# Side-chain recognition between a minibinder and a 2'-5' RNA ligase family protein

The target is a 2'-5' RNA ligase family protein from Actinomycetes: MRCGVVVLVPEADAAVGAQRSRLDRSAGWGVGAHVTVLFPWLPPDRHSEEDLVRLAAAVASVPAFPCEFRRTAWFDEDVVFLEPEPAEPFRALTRAVWAAFPDHPPYEGAFDDEVTPHLTVGHAPLGTPDDLRAAEAAVLPLLPVRTTVDHVSVLAGRETDPTDAATAAEPWRLVAELPLGAADLSGRAARRR

The starting design is a helical minibinder of 86 residues: MEEVLKKLEKTLVAFFRHFRKDGKLREAAQIVAAAIAVANATSDEKKVERVIKVLERAIEEGKLDEEELSEALREILEEELEERRR

Computed backbone of the complex, before any changes:
């Protein structure tokens, strides 16, 4: 069982949901369109109320912000995704959560630096290169997607193969929703800090 | 200030623990975030103590009125911001 800290973006489902259902492994886990803040976090049987307060404090240090997804991009040749604009508040969320939980680096330390914030549309091997290019073409006319990022979600589940009927039965569950700092408070923080 | 912030942290944990049992974690997280925002905005220990008292009263009464608690916390924050404008 793993936990992830994500920003769910239900407003993106109209644009990417059809593609994600075929081309994104996390859709098979019942996880909606999202931008990952930190994964993995503490396992679901290991976090206390002290850990939740620490996470809540880290998340609340970043003010709520408007966000749009206007264009696609690629991670190597293997992942097509939507780019958030602005990206920096997502980076701030990841930095704050990682600083609060230094033993849980993003993707177990697989990246040297900052993780690139992204909303996955599809990825190899669930999609061939042609599948991913077709998905990009189908999604582009449905942009921009607009949202306000005002909370994160803590989701828990198993990283199962959604095409394997023996293991694909259980969707990931919502453990907690934790708000970002109030948008009115974001202006005050910017003025003084 | 360090000592009062540690007390705030313990109070926040107690607040989460108390209202988690009632199935009100989402509402409690909203109030926790508001309390943290006030504490981050001020260097005045007295304002942090007022935040603590707001949370402690809710725990003692066993009542999470999100609107009432949010308003009490917002009032403390507004006082801080008004003092900075002078």
């Amino acid at each position: 069982m793993r936990c992830g800290v994500v920003v769910l973006v239900p407003e993106a489902d109209a644009a990417v949901g059809a593609q994600r259902s075929r081309l994104d492994r996390s859709a098979g886990w019942g996880v909606g369109a999202h931008v990952t803040v930190l994964f993995p976090w503490l396992p679901p049987d290991r976090h206390s109320e002290e850990d939740l307060v620490r996470l809540a404090a880290a998340v609340a240090s970043v003010p709520a912000f408007p966000c749009e997804f206007r264009r696609t991009a690629w991670f190597d040749e293997d992942v097509v995704f939507l780019e958030p604009e602005p990206a920096e508040p997502f980076r701030a969320l990841t930095r704050a959560v990682w600083a609060a939980f230094p033993d849980h680096p993003p993707y177990e330390g697989a990246f040297d630096d900052e993780v690139t914030p992204h909303l996955t549309v599809g990825h190899a091997p669930l999609g061939t290169p042609d599948d991913l290019r077709a998905a990009e073409a189908a999604v582009l006319p449905l942009l921009p997607v607009r949202t306000t990022v005002d909370h994160v979600s803590v989701l828990a589940g198993r990283e199962t193969d959604p095409t394997d009927a023996a293991t694909a039965a259980e969707p990931w569950r919502l453990v907690a929703e934790l708000p970002l700092g109030a948008a009115d408070l974001s202006g005050r923080a910017a003025r003084r800090r | 200030m360090e000592e009062v912030l540690k007390k705030l942290e313990k109070t926040l944990v107690a607040f989460f623990r108390h209202f988690r049992k009632d199935g009100k974690l989402r509402e409690a997280a909203q109030i926790v975030a508001a309390a943290i925002a006030v504490a981050n905005a001020t260097s005045d220990e007295k304002k942090v103590e007022r935040v603590i008292k707001v949370l402690e009263r809710a725990i003692e009464e066993g009542k999470l009125d999100e609107e009432e608690l949010s308003e009490a916390l917002r009032e403390i924050l507004e006082e801080e911001l008004e003092e900075r404008r002078r």

The site joins a target helix to a neighbouring strand. The helix presents acidic Glu49 and Glu50 beside nonpolar Val53, Ala56 and Ala57, and the strand contributes Glu177, Leu178 and Pro179. The binder's first helix lies against the target helix, while its second follows the strand and reaches target Ala57.

Every structure and effect described here is computed rather than measured. Each variant is compared with the reference, the best design up to that point, which is initially the starting design.

## Alanine 37 to leucine, asparagine 40 to glutamate

Neither Ala37 nor Asn40, on the binder's second helix, keeps contact with the target. The mutations are expected to leave binding about as it is, so the reference stands. Leu37 reaches target Gly181, Leu185 and Ser186, while Glu40 stays free. Added contact need not bring an advantage.

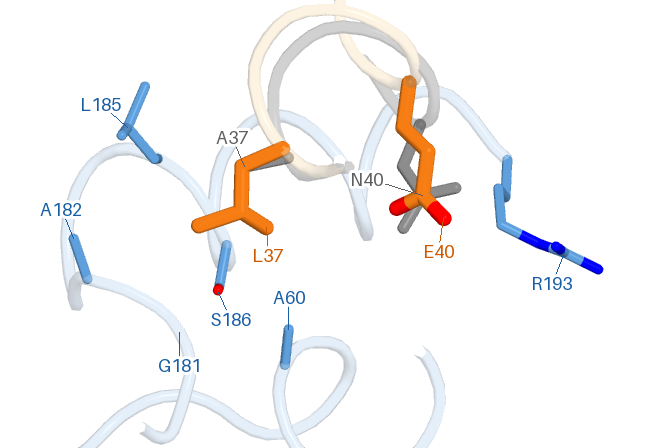
Alanine 37 to leucine and asparagine 40 to glutamate, with old side chains gray, new ones orange, and target residues including Gly181, Leu185 and Ser186 blue. Only one of the repeated predictions is pictured each time, with dashes for its possible hydrogen bonds; only those that persist from model to model count as bonds in the text.

## Leucine 81 to methionine, arginine 84 to methionine

Leu81 and Arg84 sit on the binder's fourth helix without lasting target partners. Introduced into the reference, the methionines produce no net change in predicted binding and are not kept. Met81 rests against target Arg188 and Met84 grazes it, contacts that may be too peripheral to matter.

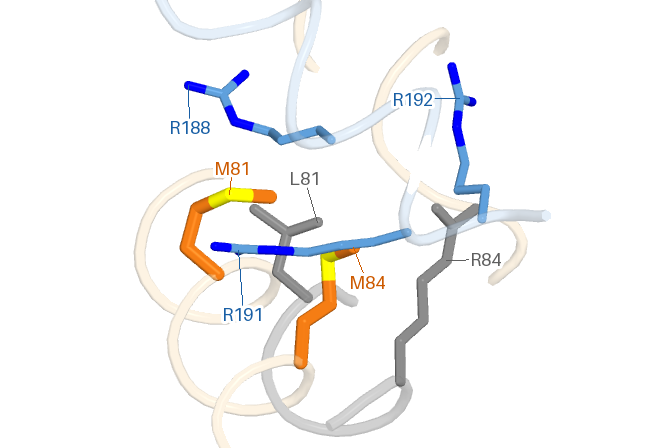
Leucine 81 and arginine 84 to methionine, with target Arg188, Arg191 and Arg192.

## Leucine 12 to methionine, asparagine 40 to glycine

Leu12, on the binder's first helix, presses against target Val53, whereas Asn40 is unengaged. The prediction is that this pair leaves binding essentially unchanged, and the reference is retained. The binder shifts, but Met12 still meets Val53, suggesting that a flexible nonpolar chain can stand in for leucine.

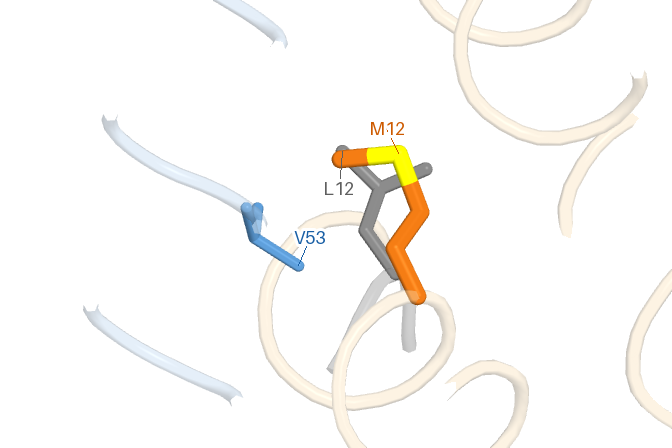
Leucine 12 to methionine, with target Val53.

## Arginine 20 to phenylalanine

Arg20, on the binder's first helix, forms a salt bridge with target Glu49. The mutation is a predicted setback and is set aside. The variant cannot be placed reliably on the target, plausibly because an uncharged ring cannot replace the ion pair.

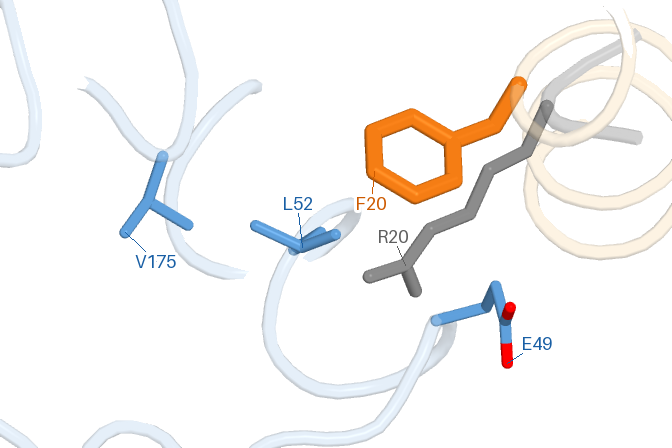
Arginine 20 to phenylalanine, laid onto the reference pose, with target Glu49, Leu52 and Val175.

## Asparagine 40 to tyrosine, threonine 42 to serine

Binder Asn40 and the nearby loop residue Thr42 make no persistent target contact. In modelled binding, this variant is impaired, and it is dropped. Its placement is uncertain, and the original contacts do not explain the loss.

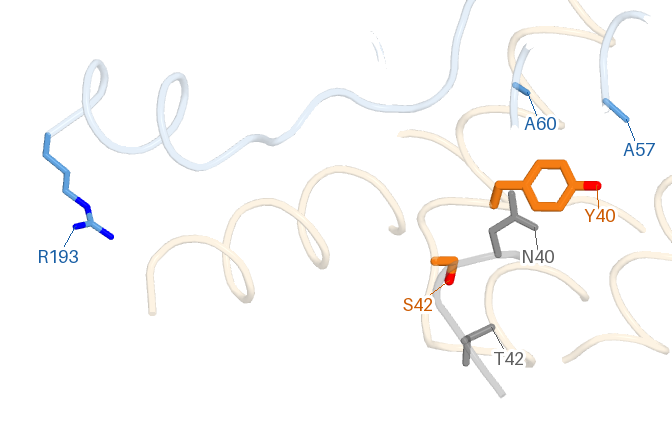
Asparagine 40 to tyrosine and threonine 42 to serine, with target Ala57, Ala60 and Arg193.

## Alanine 29 to threonine, alanine 37 to isoleucine

On the binder's second helix, Ala29 lies against target Leu178, while Ala37 has no regular partner. This variant's computed binding is stronger than that of the reference, which it replaces.

Thr29 keeps the Leu178 contact, and Ile37 brushes target Ala60, Pro179, Leu180 and Ala182. The binder also resettles, bringing its Phe16 against target Leu52 and its Ile36 against target Ala56. The gain may come from this broader fit, and neither mutation can be credited alone.

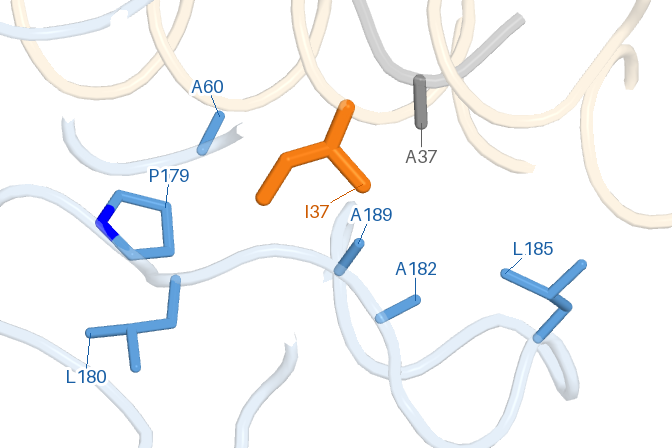
Alanine 37 to isoleucine, with target Ala60, Pro179, Leu180 and Ala182.

## Alanine 41 to asparagine, arginine 74 to leucine

Ala41, on the binder's second helix, just reaches target Leu185, and Arg74, on its fourth, has no stable contact. The mutations are expected to leave binding much the same and are not adopted. Neither new residue engages the target, so the light touch on Leu185 appears dispensable.

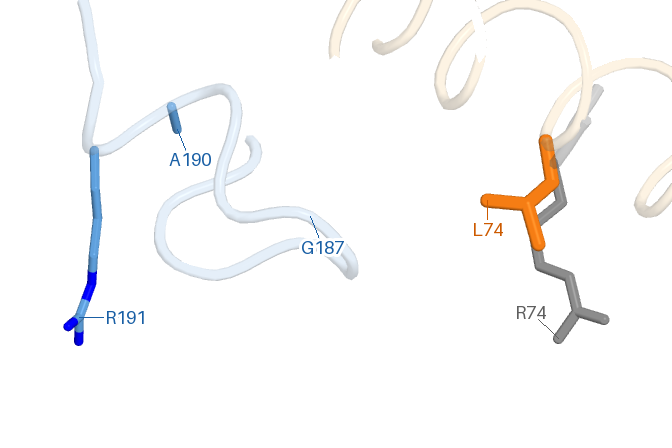
Arginine 74 to leucine, with target Gly187, Ala190 and Arg191.

## Leucine 12 to isoleucine

Binder Leu12 rests on target Val53. Introduced into the reference, isoleucine produces a large loss in predicted binding, so leucine stays. No dependable bound arrangement emerges. Leucine and the tolerated methionine both lack a branch at the beta carbon, so isoleucine's bulk near the backbone may disturb the helix or its fit against Val53.

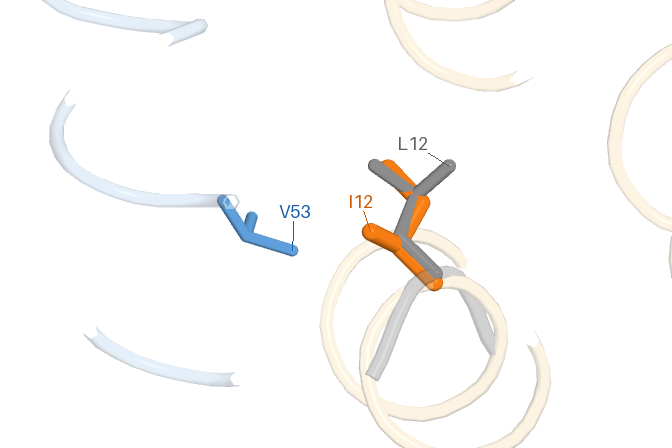
Leucine 12 to isoleucine, laid onto the reference pose, with target Val53.

## Glutamate 9 to leucine, alanine 41 to tyrosine

Glu9, on the binder's first helix, has no consistent target partner, and Ala41 skims target Leu185. The prediction is that these mutations weaken binding greatly, and both are discarded. The variant's position is unresolved. Crowding by tyrosine or the loss of a surface charge could contribute, but the contacts establish neither.

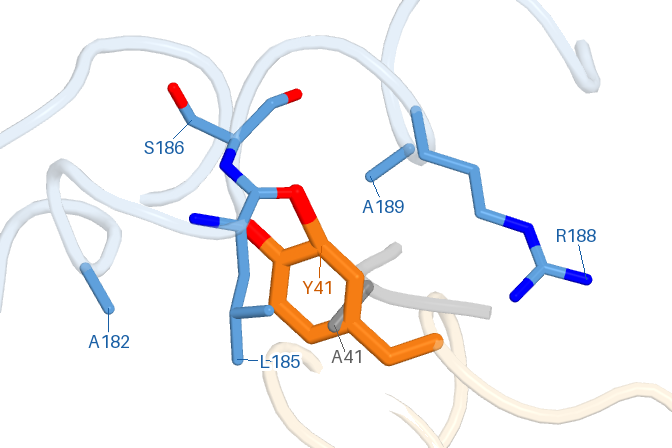
Alanine 41 to tyrosine, with target Ala182, Leu185 and Ser186.

## Valine 32 to isoleucine, serine 70 to glutamate

Val32, on the binder's second helix, lightly touches target Val53, while Ser70, on its fourth, makes no sustained contact. The pair is a predicted setback, and the reference holds. No trustworthy new contacts are available. Space beside Val53 may be tight, although the added glutamate could equally be responsible.

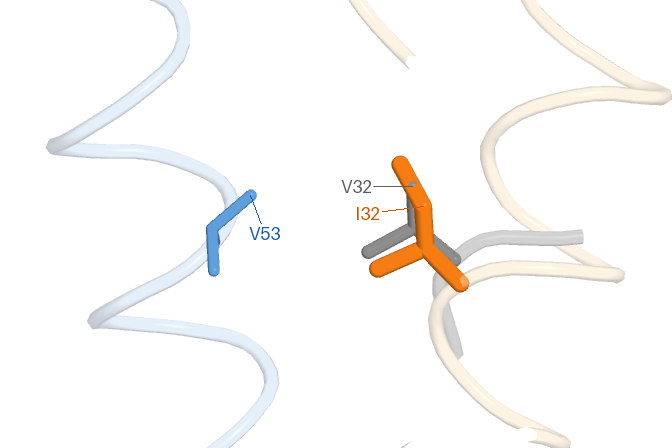
Valine 32 to isoleucine, with target Val53.

## Arginine 20 to glutamine, arginine 74 to methionine

In the current reference, binder Arg20 pairs with target Glu49 and hydrogen-bonds to the backbone of target His47. Binder Arg74 is unengaged. In modelled binding, the variant is severely impaired and is not carried forward. It has no well-defined pose. A role for Met74 cannot be excluded, but glutamine, like phenylalanine, removes the positive charge facing Glu49, which suggests a shared cause.

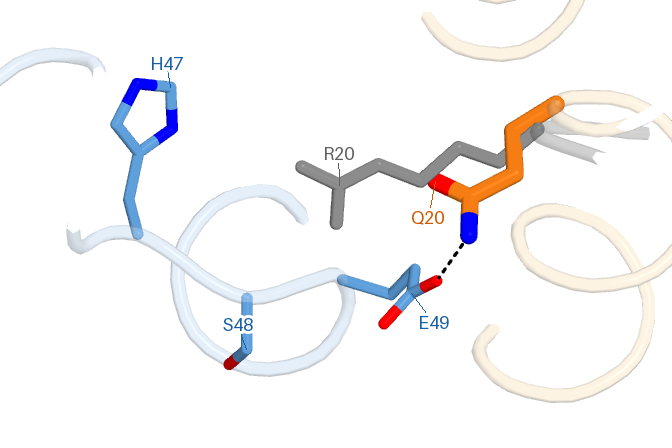
Arginine 20 to glutamine, with target His47, Ser48 and Glu49.

## Valine 13 to isoleucine, phenylalanine 16 to leucine

On the binder's first helix, Val13 contacts target Glu49, Glu50 and Val53, and Phe16 contacts target Glu49, Leu52 and Val53. This variant's computed binding is far stronger than that of the reference, and both mutations are carried forward.

Ile13 now lies against Glu50, and Leu16 against Glu49 and Leu52. Each has fewer partners, so the contacts alone do not explain the gain. Trading a rigid ring for a smaller aliphatic chain while enlarging its neighbour one turn away may let the helices nest more comfortably.

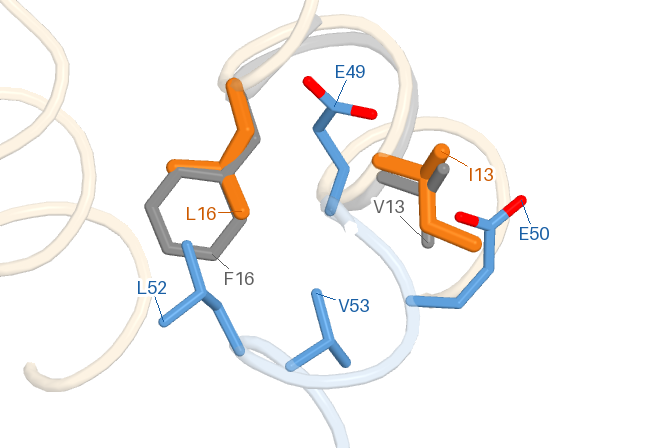
Valine 13 to isoleucine and phenylalanine 16 to leucine, with target Glu49, Glu50, Leu52 and Val53.

## Glutamine 30 to lysine, isoleucine 37 to lysine

On the binder's second helix, Gln30 grazes target Glu177, and Ile37 now sits against target Pro179. The two lysines are expected to weaken binding sharply and are rejected. Lys30 lies along Glu177 and forms a salt bridge with it, while Lys37 leaves Pro179 for target Gly181 and Ala182. Losing nonpolar packing on the proline may outweigh the new ion pair.

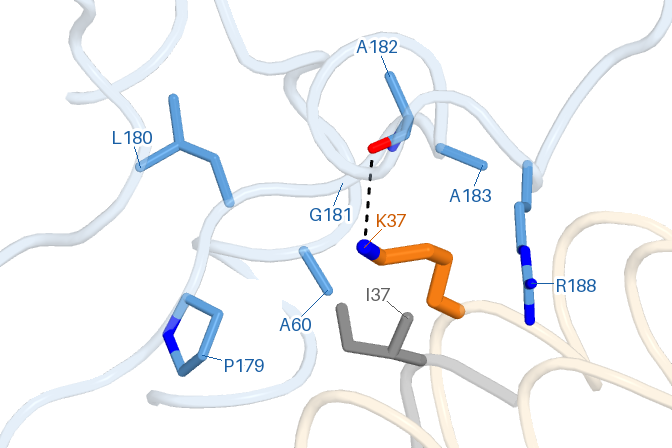
Isoleucine 37 to lysine, with target Pro179, Gly181 and Ala182.

## Glutamine 30 to arginine, isoleucine 37 to tryptophan

Binder Gln30 again starts in slight contact with target Glu177, and Ile37 against target Pro179. Placed in the reference, these mutations produce a large loss in predicted binding, and neither is kept. The binder moves, Arg30 only brushes Glu177, and Trp37 settles on target Gly181 and Ala182. As with lysine, position 37 gives up Pro179, a plausible common cause, although position 30 also changes in both variants.

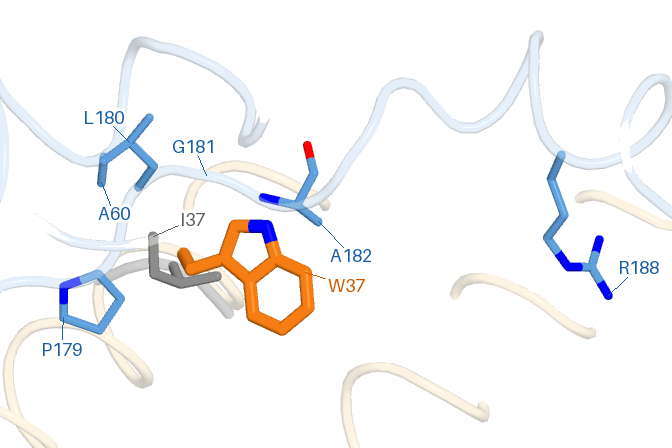
Isoleucine 37 to tryptophan, with target Pro179, Gly181 and Ala182.

## Alanine 33 to glycine

Ala33, on the binder's second helix, abuts target Pro179. Glycine is predicted to be a large improvement, and the variant becomes the reference.

Gly33 only skims target Ala56 and Pro179, but binder Arg26 gains packing against target Ala176 and Glu177, and binder Thr29 against Ala176. Binder Arg20 loses its hydrogen bond to target His47. Although glycine usually destabilizes a helix, removing the methyl group here probably lets the helix sit closer to the target strand.

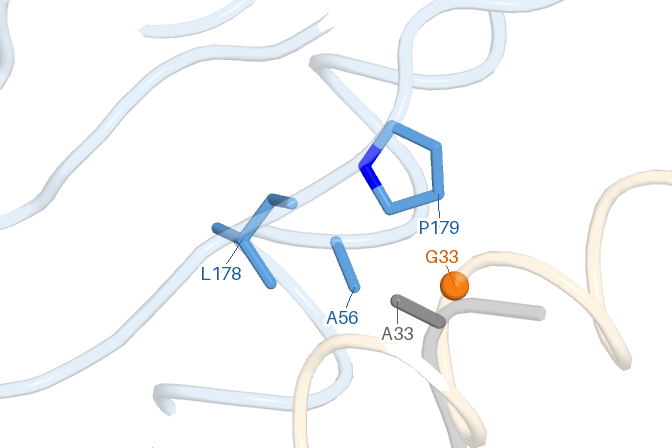
Alanine 33 to glycine, with target Ala56, Leu178 and Pro179.

## The resulting design and the target's preferences

The best design carries Ile13, Leu16, Thr29, Gly33 and Ile37. Its interface is confidently modelled, and its predicted binding is far stronger than that of the starting design.

Its sequence is: MEEVLKKLEKTLIAFLRHFRKDGKLREATQIVGAAIIVANATSDEKKVERVIKVLERAIEEGKLDEEELSEALREILEEELEERRR

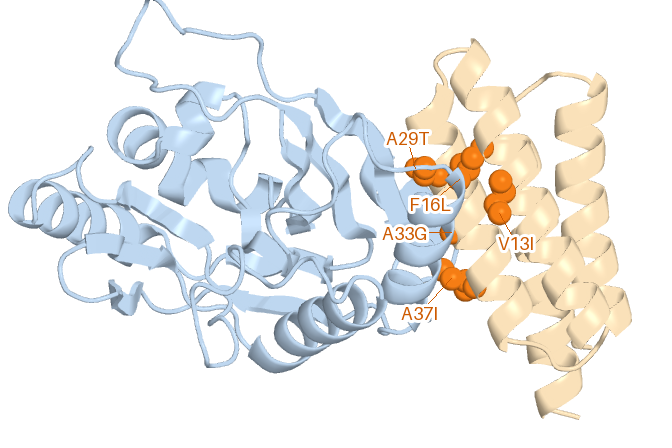
The whole final complex, with the target pale blue, the binder pale orange, and side chains that differ from the start as orange spheres.

Along the target helix, the predictions favor aliphatic packing bordered by positive charge. Binder Leu12 covers target Val53, the Ile13 and Leu16 pair meets target Glu49, Glu50 and Leu52, and binder Arg17 and Arg20 form salt bridges with Glu49. From the binder's second helix, Leu25 adds contact with target Leu52, and Ile36 with target Ala56 and Ala57.

Along the target strand, they favor a close fit, with glycine at binder position 33 and a medium-sized nonpolar residue, Ile37, against target Pro179 and Gly181. Target Glu177 gathers the polar contacts: a salt bridge from binder Arg26 and hydrogen bonds from binder Thr29 and Gln30, some to its backbone.

The predictions disfavor beta branching at binder position 12 and loss of the charge at position 20. With less certainty, because the evidence comes from paired mutations, they also disfavor lysine or tryptophan at 37 and tyrosine at 40 or 41. Extra contacts around target Leu185 and Arg188 bring no predicted benefit.